# Side-chain replacements in a nanobody against a precorrin-2 dehydrogenase family protein

A surface that mixes lysines, arginines and glutamates around a small hydrophobic patch poses an awkward problem: a binder must cover the nonpolar part while offering suitable partners to charges that would otherwise be satisfied by water. Such a site lies on the target examined here, a precorrin-2 dehydrogenase/sirohydrochlorin ferrochelatase family protein from Lachnoclostridium edouardi.

Target sequence: MRENHSYFPLFLSMEEKRFLFIGGGKVTARRLSALFSVLQEENGTKITVVSPKVLKEVENLENQGKLLWIKREFLDKDVENIDFVIAAADDISVNERAVKICREKGILVNDAGKKENCDFYFPAIAKKNDLIAGIIASGKNHKLAAKAGEAVRSLFGKITEEQDL

Starting nanobody (VHH): QVQLVESGGGLVQAEGSLRLSCLVSGDVSGIDYIGWYRQAPGKQREFVARILGDGEISYADSVRGRFTISKDNSKKTLYLQMGSLQPEDTAVYYCRLNARKGYWGQGTQVTVSS

The predicted pose of the binder on its target:
């Protein structure tokens, strides 16, 4: 697969969207942090994590009522009524099964272990007041995308301070 | 307007039992789950038990085998039967309903003396 795949950035309304994360490790935790950095409770966004185990920070989010943790292995039924699936299980065969089901049902999927299976990416996010930017480096260089996100966050700070002056 | 009202808390000796109730008032559609959480003094709120919209039930490991969640749709009431209670179960117990919006009850105190 050629790495020259075209990506078009869109801003998605979070209203009533349903996300399923398969796996509860570091990838899930980072992506949840990114998602919650832009979410507001009134959006009606529903987040489900299915995994036998999760990191403490994911469990804390469930205890706060911010997501639903289904403590078991992934089942095909879990993708029903889901808009976006993030396959981030440690077991590659689980991720491959999830991608296959999502393709059969026309559900958008991100495979954390195989970028060629991804319909979308989680960007590095910079947000200040009403300003939002998302940055990707073609899914190839997460460090570069993160570094660019930091620079944009700094720029947003400068722009909003200048308006106060 | 959706409201959740817990009842049935109280003081009980270790190894005792209590049954909590949560009355759901108002119209709610599209329920993702309904369940119980608890918060002990100085600790974060934690999951106890829930029933998903499809009827799937799950429990926290710390209560599995001791607590039983159930509901009565005709009475619009969620129950938590708590058996073999221990001092560690002392907490305020909250009813949670997650649908289009998330709703919390005011909580009911459960105190287990040793």
């Amino acid at each position: 697969m050629r790495e020259n795949h075209s990506y078009f950035p869109l801003f998605l309304s979070m209203e009533e969207k349903r996300f399923l994360f398969i796996g509860g490790g570091k990838v899930t935790a980072r992506r949840l942090s990114a998602l919650f950095s832009v979410l507001q409770e009134e959006n009606g966004t529903k987040i489900t994590v299915v995994s036998p185990k999760v990191l403490k920070e994911v469990e804390n989010l469930e205890n706060q009522g911010k997501l639903l943790w289904i403590k078991r292995e992934f089942l095909d039924k879990d993708v029903e009524n889901i808009d976006f699936v993030i396959a981030a299980a440690d077991d590659i065969s689980v991720n491959e099964r999830a991608v296959k089901i999502c393709r059969e049902k026309g559900i958008l999927v991100n495979d954390a272990g195989k970028k060629e299976n991804c319909d979308f990416y989680f960007p590095a996010i910079a947000k200040k007041n009403d300003l939002i930017a998302g940055i990707i480096a073609s899914g190839k260089n997460h460090k570069l995308a993160a570094k660019a996100g930091e620079a944009v966050r700094s720029l947003f700070g400068k722009i909003t301070e200048e308006q106060d002056l | 307007q959706v409201q959740l009202v817990e009842s049935g808390g109280g003081l009980v000796q270790a190894e005792g039992s209590l049954r909590l109730s949560c009355l759901v008032s108002g119209d709610v559609s599209g329920i993702d789950y309904i369940g119980w959480y608890r918060q002990a003094p100085g600790k974060q709120r934690e999951f106890v038990a829930r029933i998903l919209g499809d009827g799937e039930i799950s429990y926290a490991d710390s209560v599995r085998g001791r607590f039983t969640i159930s509901k009565d749709n005709s009475k619009k009431t969620l129950y938590l039967q708590m058996g073999s209670l221990q001092p560690e179960d002392t907490a305020v117990y909250y009813c949670r309903l997650n649908a289009r919006k998330g709703y919390w009850g005011q909580g009911t105190q459960v105190t287990v003396s040793s």

All structures and effects described here were predicted computationally, and none was tested by experiment. Residues are numbered sequentially along each chain, not by an antibody scheme. Each variant was compared with the parent sequence, meaning the best design up to that point.

## N98P/K101Y

In the binder's CDR3 loop, Asn98 hydrogen-bonded to target Lys46, which Lys101 only grazed. With N98P/K101Y, the binder was predicted to bind far less readily, and the parent sequence was kept. No reliable bound structure emerged. Proline lacks the side-chain amide and restricts the backbone, which may have disturbed the loop, although Tyr101 could also have contributed.

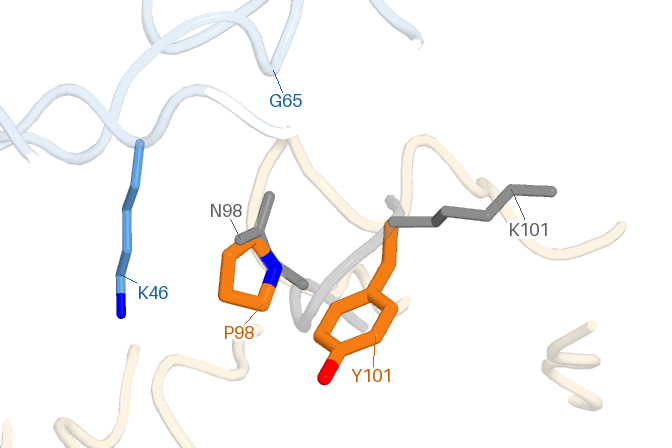
N98P/K101Y near target Lys46 and Gly65, with old side chains in gray, new ones in orange and target residues in blue. These views use one predicted model apiece and draw its polar contacts as dashes; only those that persist from model to model count as bonds in the text.

## E56Q/K101W

Binder Glu56, in CDR2, formed salt bridges with target Arg72 and Lys77, while Lys101 lay at the margin of the interface. The predicted binding outlook for E56Q/K101W was about neutral, and the variant was not adopted. Gln56 only brushed the former partners, and Trp101 rested against target Glu42. Either the charge at 56 was dispensable or the new packing offset its loss.

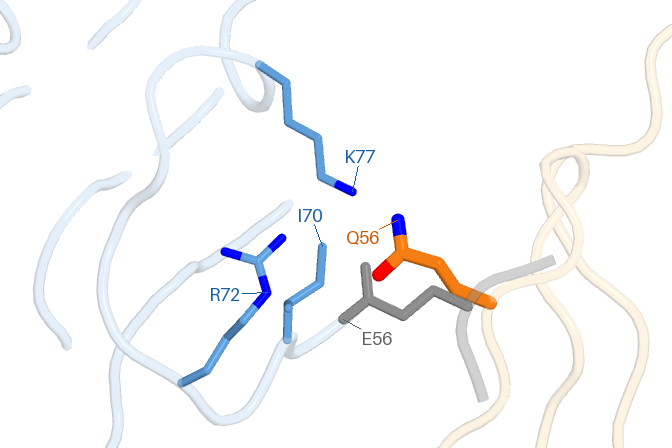
E56Q beside target Ile70, Arg72 and Lys77.

## E56K/K101D

These replacements reversed the charges of binder Glu56, paired with target Arg72 and Lys77, and of the peripheral Lys101. Carrying E56K/K101D, the binder was expected to attach far less firmly, so both were discarded. Its placement became uncertain. Repulsion between Lys56 and the basic target residues was plausible, but could not be separated from an effect of Asp101.

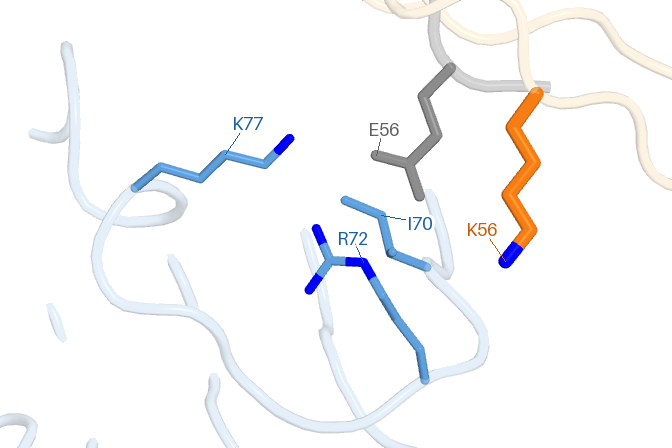
E56K beside target Ile70, Arg72 and Lys77.

## D32H/R50L

Binder Asp32, in CDR1, paired with target Arg18. Arg50, in CDR2, formed a salt bridge with target Glu62, lay against Leu68 and hydrogen-bonded to the Trp69 backbone. For D32H/R50L, predicted binding was down, and the parent sequence stood.

His32 contacted target Lys46 and Leu68 and hydrogen-bonded to Thr48, whereas Leu50 kept only the packing against Leu68. Binder Arg64 also came near the similarly charged target Lys71. The lost polar interactions probably outweighed what histidine added.

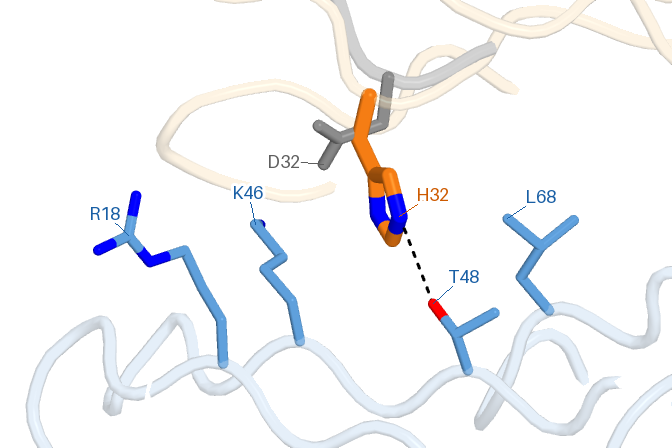
D32H among target Arg18, Lys46, Thr48 and Leu68.

## L52G/E56I

In the binder's CDR2, Leu52 covered target Leu68 and Ile70, and Glu56 engaged Arg72 and Lys77. With L52G/E56I, the modelled association deteriorated sharply, and the pair was dropped. No contacts could be assigned with confidence. Removing the leucine probably uncovered the hydrophobic patch, while isoleucine offered the neighbouring charges no polar partner.

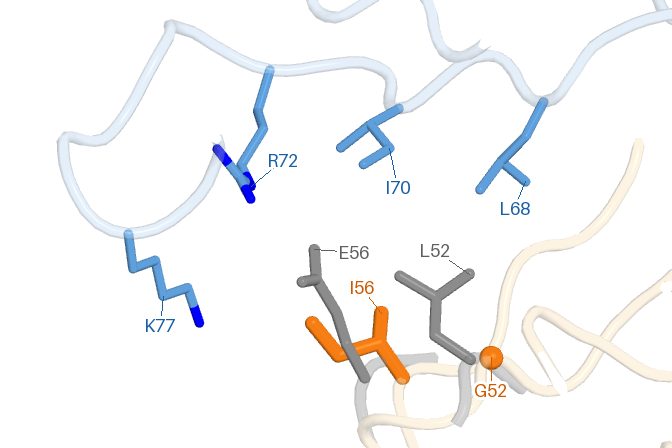
L52G/E56I facing target Leu68, Ile70, Arg72 and Lys77.

## L52W/R100K

Binder Leu52 sat on target Leu68 and Ile70, and Arg100, in CDR3, made a salt bridge with target Glu16 and a backbone hydrogen bond with Lys46. Bearing L52W/R100K, the binder was predicted to engage the target much less readily, and neither replacement was retained. The complex had no dependable geometry. Because lysine preserved the charge at 100, the bulk of tryptophan was the likelier cause.

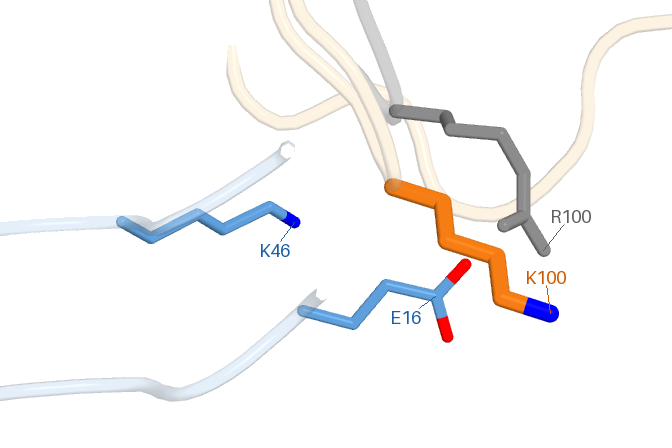
R100K near target Glu16 and Lys46.

## R96Q/N98E

Within the binder's CDR3, Arg96 hydrogen-bonded to the backbone of target Gly65, and Asn98 to target Lys46. The computed binding outlook for R96Q/N98E was positive, and this variant became the parent sequence.

Gln96 made no persistent contact, while Glu98 formed a salt bridge with Lys46. Exchanging a neutral amide for a carboxylate adds electrostatic attraction to a hydrogen bond, which suits a lysine partner. Removing the arginine also reduced positive charge near a largely basic surface, so either replacement may have helped.

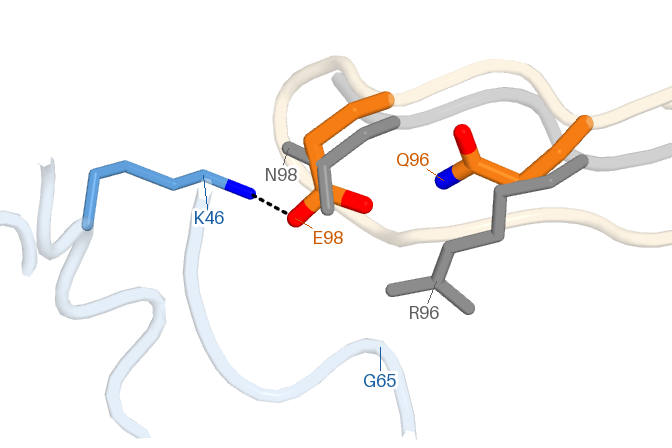
R96Q/N98E near target Lys46 and Gly65.

## L52F/R100L

In the new parent sequence, binder Leu52 touched target Leu68, and Arg100 kept its links to target Glu16 and Lys46. Carrying L52F/R100L, the binder was expected to hold far less firmly, and the variant was set aside. No trustworthy arrangement was obtained. Leucine could not pair with Glu16, and a rigid aromatic ring at 52 may have fitted poorly, as suspected for tryptophan.

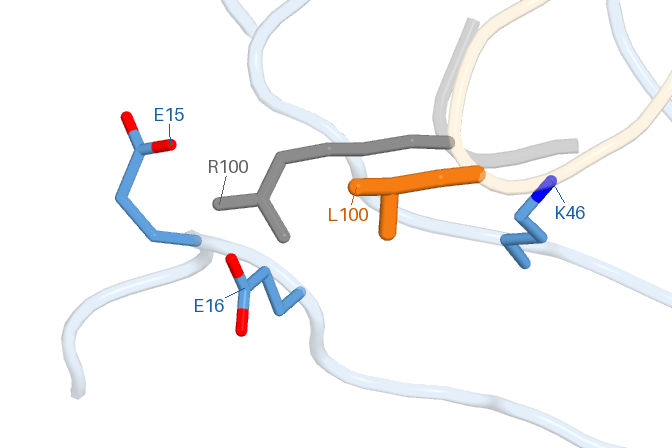
R100L near target Glu15, Glu16 and Lys46.

## S58G

Binder Ser58, in CDR2, had no lasting contact with the target. For S58G, predicted binding was up, and the replacement joined R96Q/N98E in the parent sequence. Gly58 made no lasting contact either, so the contacts did not explain the gain. Glycine's greater backbone freedom may have let nearby interface residues settle more favourably.

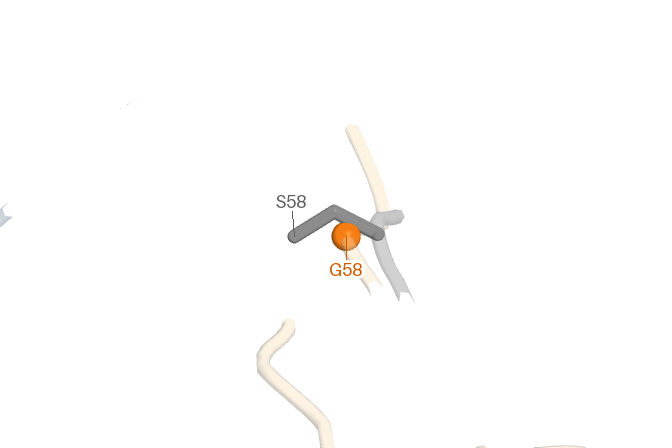
S58G, with no target residue close enough to be drawn.

## K101D

Binder Lys101, which only skimmed target Lys46, was here replaced alone. With K101D, the modelled association deteriorated severely, and lysine was kept. No well-defined complex remained to explain the loss. Since Trp101 had reached target Glu42, an aspartate might have been repelled there, or might have altered the CDR3 conformation. The earlier E56K/K101D result therefore could not be attributed simply to Lys56.

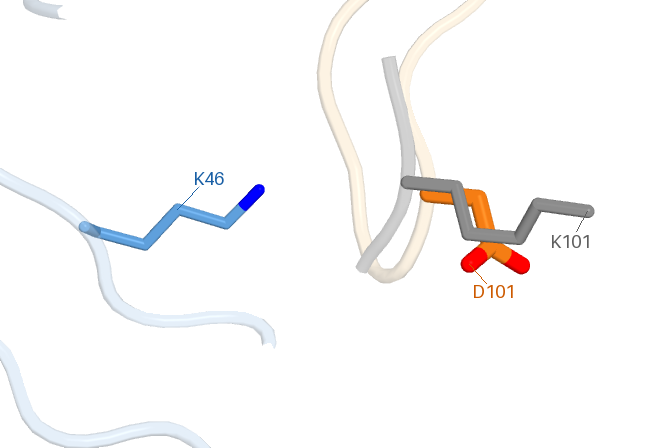
K101D near target Lys46, with the variant laid onto the earlier design's pose.

## D54E/E56Y

Binder Asp54, in CDR2, paired with target Lys77, and Glu56 with Arg72 and Lys77. Given D54E/E56Y, the binder was predicted to bind far less readily, leaving the parent sequence unchanged. Its position on the target was unresolved. Glutamine at 56 had been tolerated alongside Trp101, so charge loss alone seemed an insufficient explanation; tyrosine's bulk or the longer acid at 54 may have mattered.

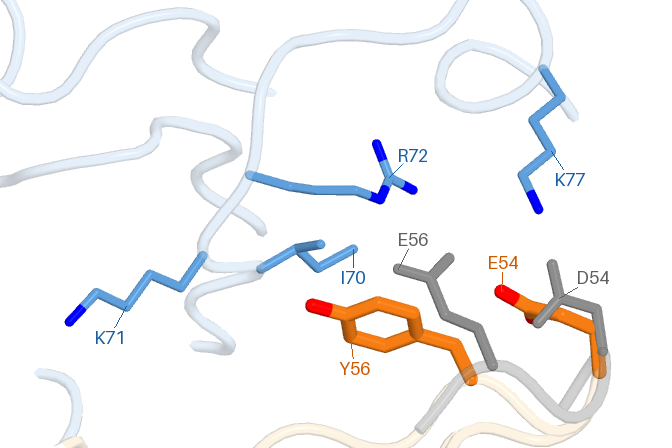
D54E/E56Y facing target Ile70, Lys71, Arg72 and Lys77.

## R50G/E56G

Binder Arg50 engaged target Glu62, Leu68 and Trp69, while Glu56 bridged target Arg72 and Lys77. The predicted binding outlook for R50G/E56G was strongly negative, and the pair was rejected. No credible binding mode was found. Deleting these side chains presumably stripped CDR2 of much of its charge complementarity, and the added glycines may have loosened its structure.

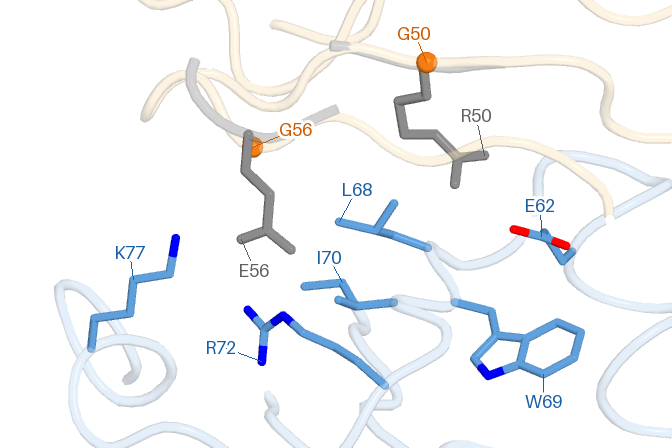
R50G/E56G laid onto the earlier design's pose, near target Glu62, Leu68, Trp69, Arg72 and Lys77.

## D32Y/R100K

Binder Asp32 formed a salt bridge with target Arg18, whereas Arg100, in this parent sequence, retained only its backbone hydrogen bond with target Lys46. Carrying D32Y/R100K, the binder was expected to attach more firmly, and both replacements were carried forward.

Tyr32 hydrogen-bonded to Arg18 and lay against Arg18 and Lys46. Lys100 kept the backbone bond and added packing and a salt bridge with target Glu16. Tyrosine plausibly suited this spot because its ring can cover the long hydrocarbon portions of basic side chains while its hydroxyl remains a polar partner. This variant alone could not apportion the gain.

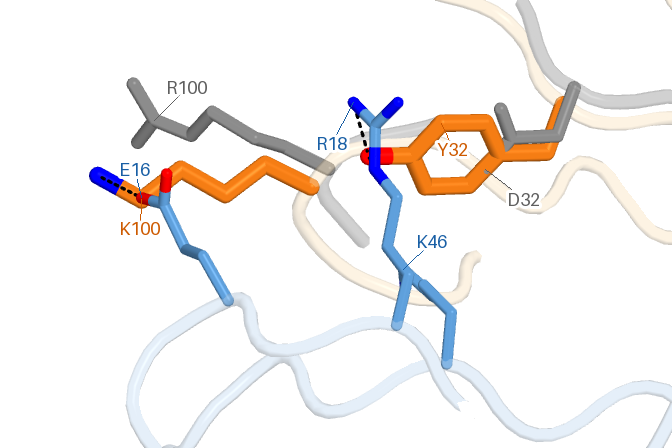
D32Y/R100K near target Glu16, Arg18 and Lys46.

## K100R

Binder Lys100, in contact with target Glu16 and Lys46, was returned to arginine. For K100R, predicted binding was essentially flat, and lysine stayed. Arg100 reproduced the packing, salt bridge and backbone hydrogen bond. The two bases thus appeared interchangeable, pointing to Tyr32 as the source of the preceding gain.

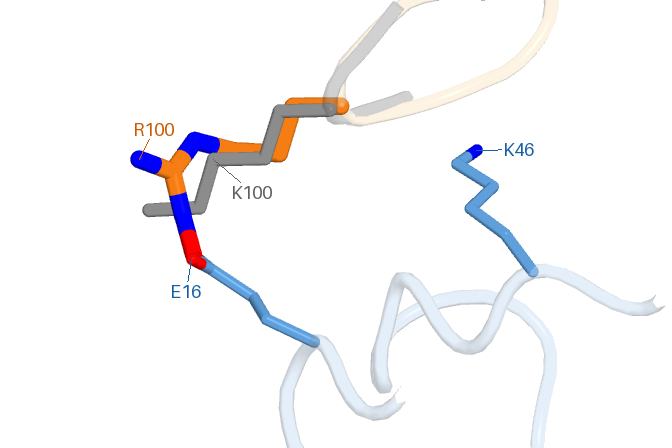
K100R near target Glu16 and Lys46.

## R50F/K100Y

Aromatic residues replaced binder Arg50, which touched target Glu62, Leu68 and Trp69, and binder Lys100, which touched target Glu16 and Lys46. With R50F/K100Y, the modelled association deteriorated greatly, and the variant was not kept. The new contacts could not be established, but neither ring could form a salt bridge, so both target glutamates probably lost their charged partners.

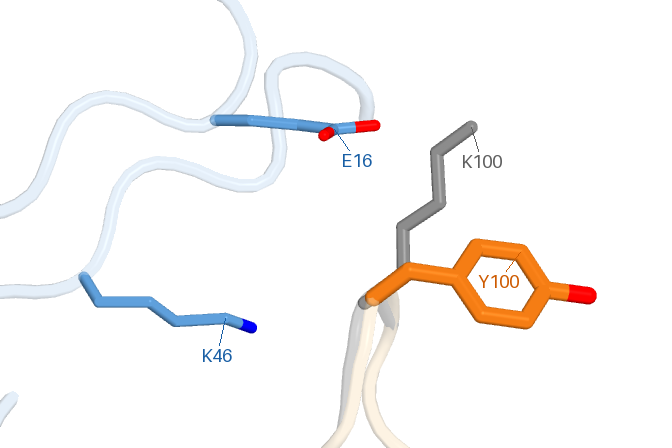
K100Y laid onto the earlier design's pose, near target Glu16 and Lys46.

## D54E/E56D

Binder Asp54 and Glu56 shared target Lys77, with Glu56 also reaching Arg72; D54E/E56D swapped their lengths without changing charge. The binder was now predicted to bind less readily, and the parent sequence was retained.

Glu54 made no stable contact, and Asp56 paired only with Lys77. Binder Tyr37 also lost its hydrogen bond to the target Glu62 backbone, and binder Leu52 its packing against target Ile70. The reach of these acids therefore seemed to matter, perhaps by influencing how the whole nanobody was seated.

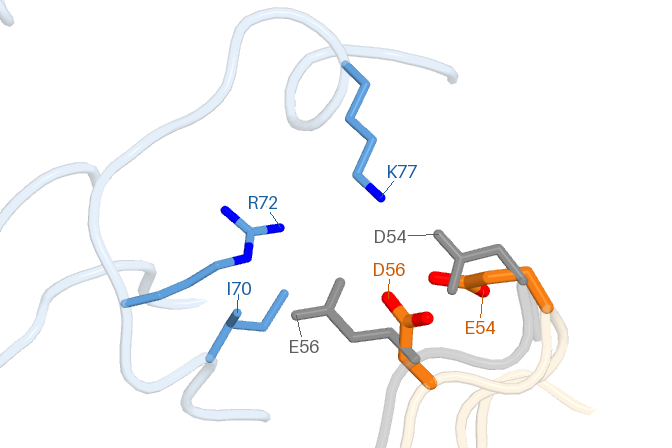
D54E/E56D facing target Ile70, Arg72 and Lys77.

## The resulting design and the preferences of the site

The best design combined D32Y/S58G/R96Q/N98E/R100K. It was predicted to bind far better than the starting nanobody, with a confidently modelled interface.

Final sequence: QVQLVESGGGLVQAEGSLRLSCLVSGDVSGIYYIGWYRQAPGKQREFVARILGDGEIGYADSVRGRFTISKDNSKKTLYLQMGSLQPEDTAVYYCQLEAKKGYWGQGTQVTVSS

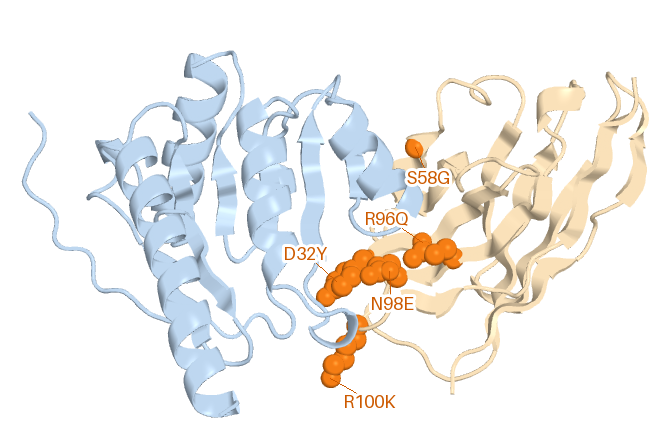
The final complex, with the target in pale blue, the binder in pale orange and side chains differing from the start as orange spheres.

The predictions favour a binder that covers target Leu68 and Ile70 and matches the surrounding charges individually. At the centre, this means binder Tyr33, a medium-sized aliphatic residue such as Leu52, and Arg50, which combines packing with polar bonds. Around them, the models favour Asp54 and Glu56 toward target Lys77 and Arg72, Tyr32 against target Arg18 and Lys46, Glu98 (introduced with Gln96) toward Lys46, and either lysine or arginine at 100 toward target Glu16. Glycine is preferred at 58 despite lacking a steady contact. The binder's framework residues Tyr37, Arg45, Phe47 and Asp61 also meet the target, but were never varied.

The predictions argue most directly against aspartate at 101. Less directly, because the evidence came from paired replacements, they discourage glycine or aromatic residues at 52, uncharged residues at 50 or 100, and exchanging the lengths of the acids at 54 and 56.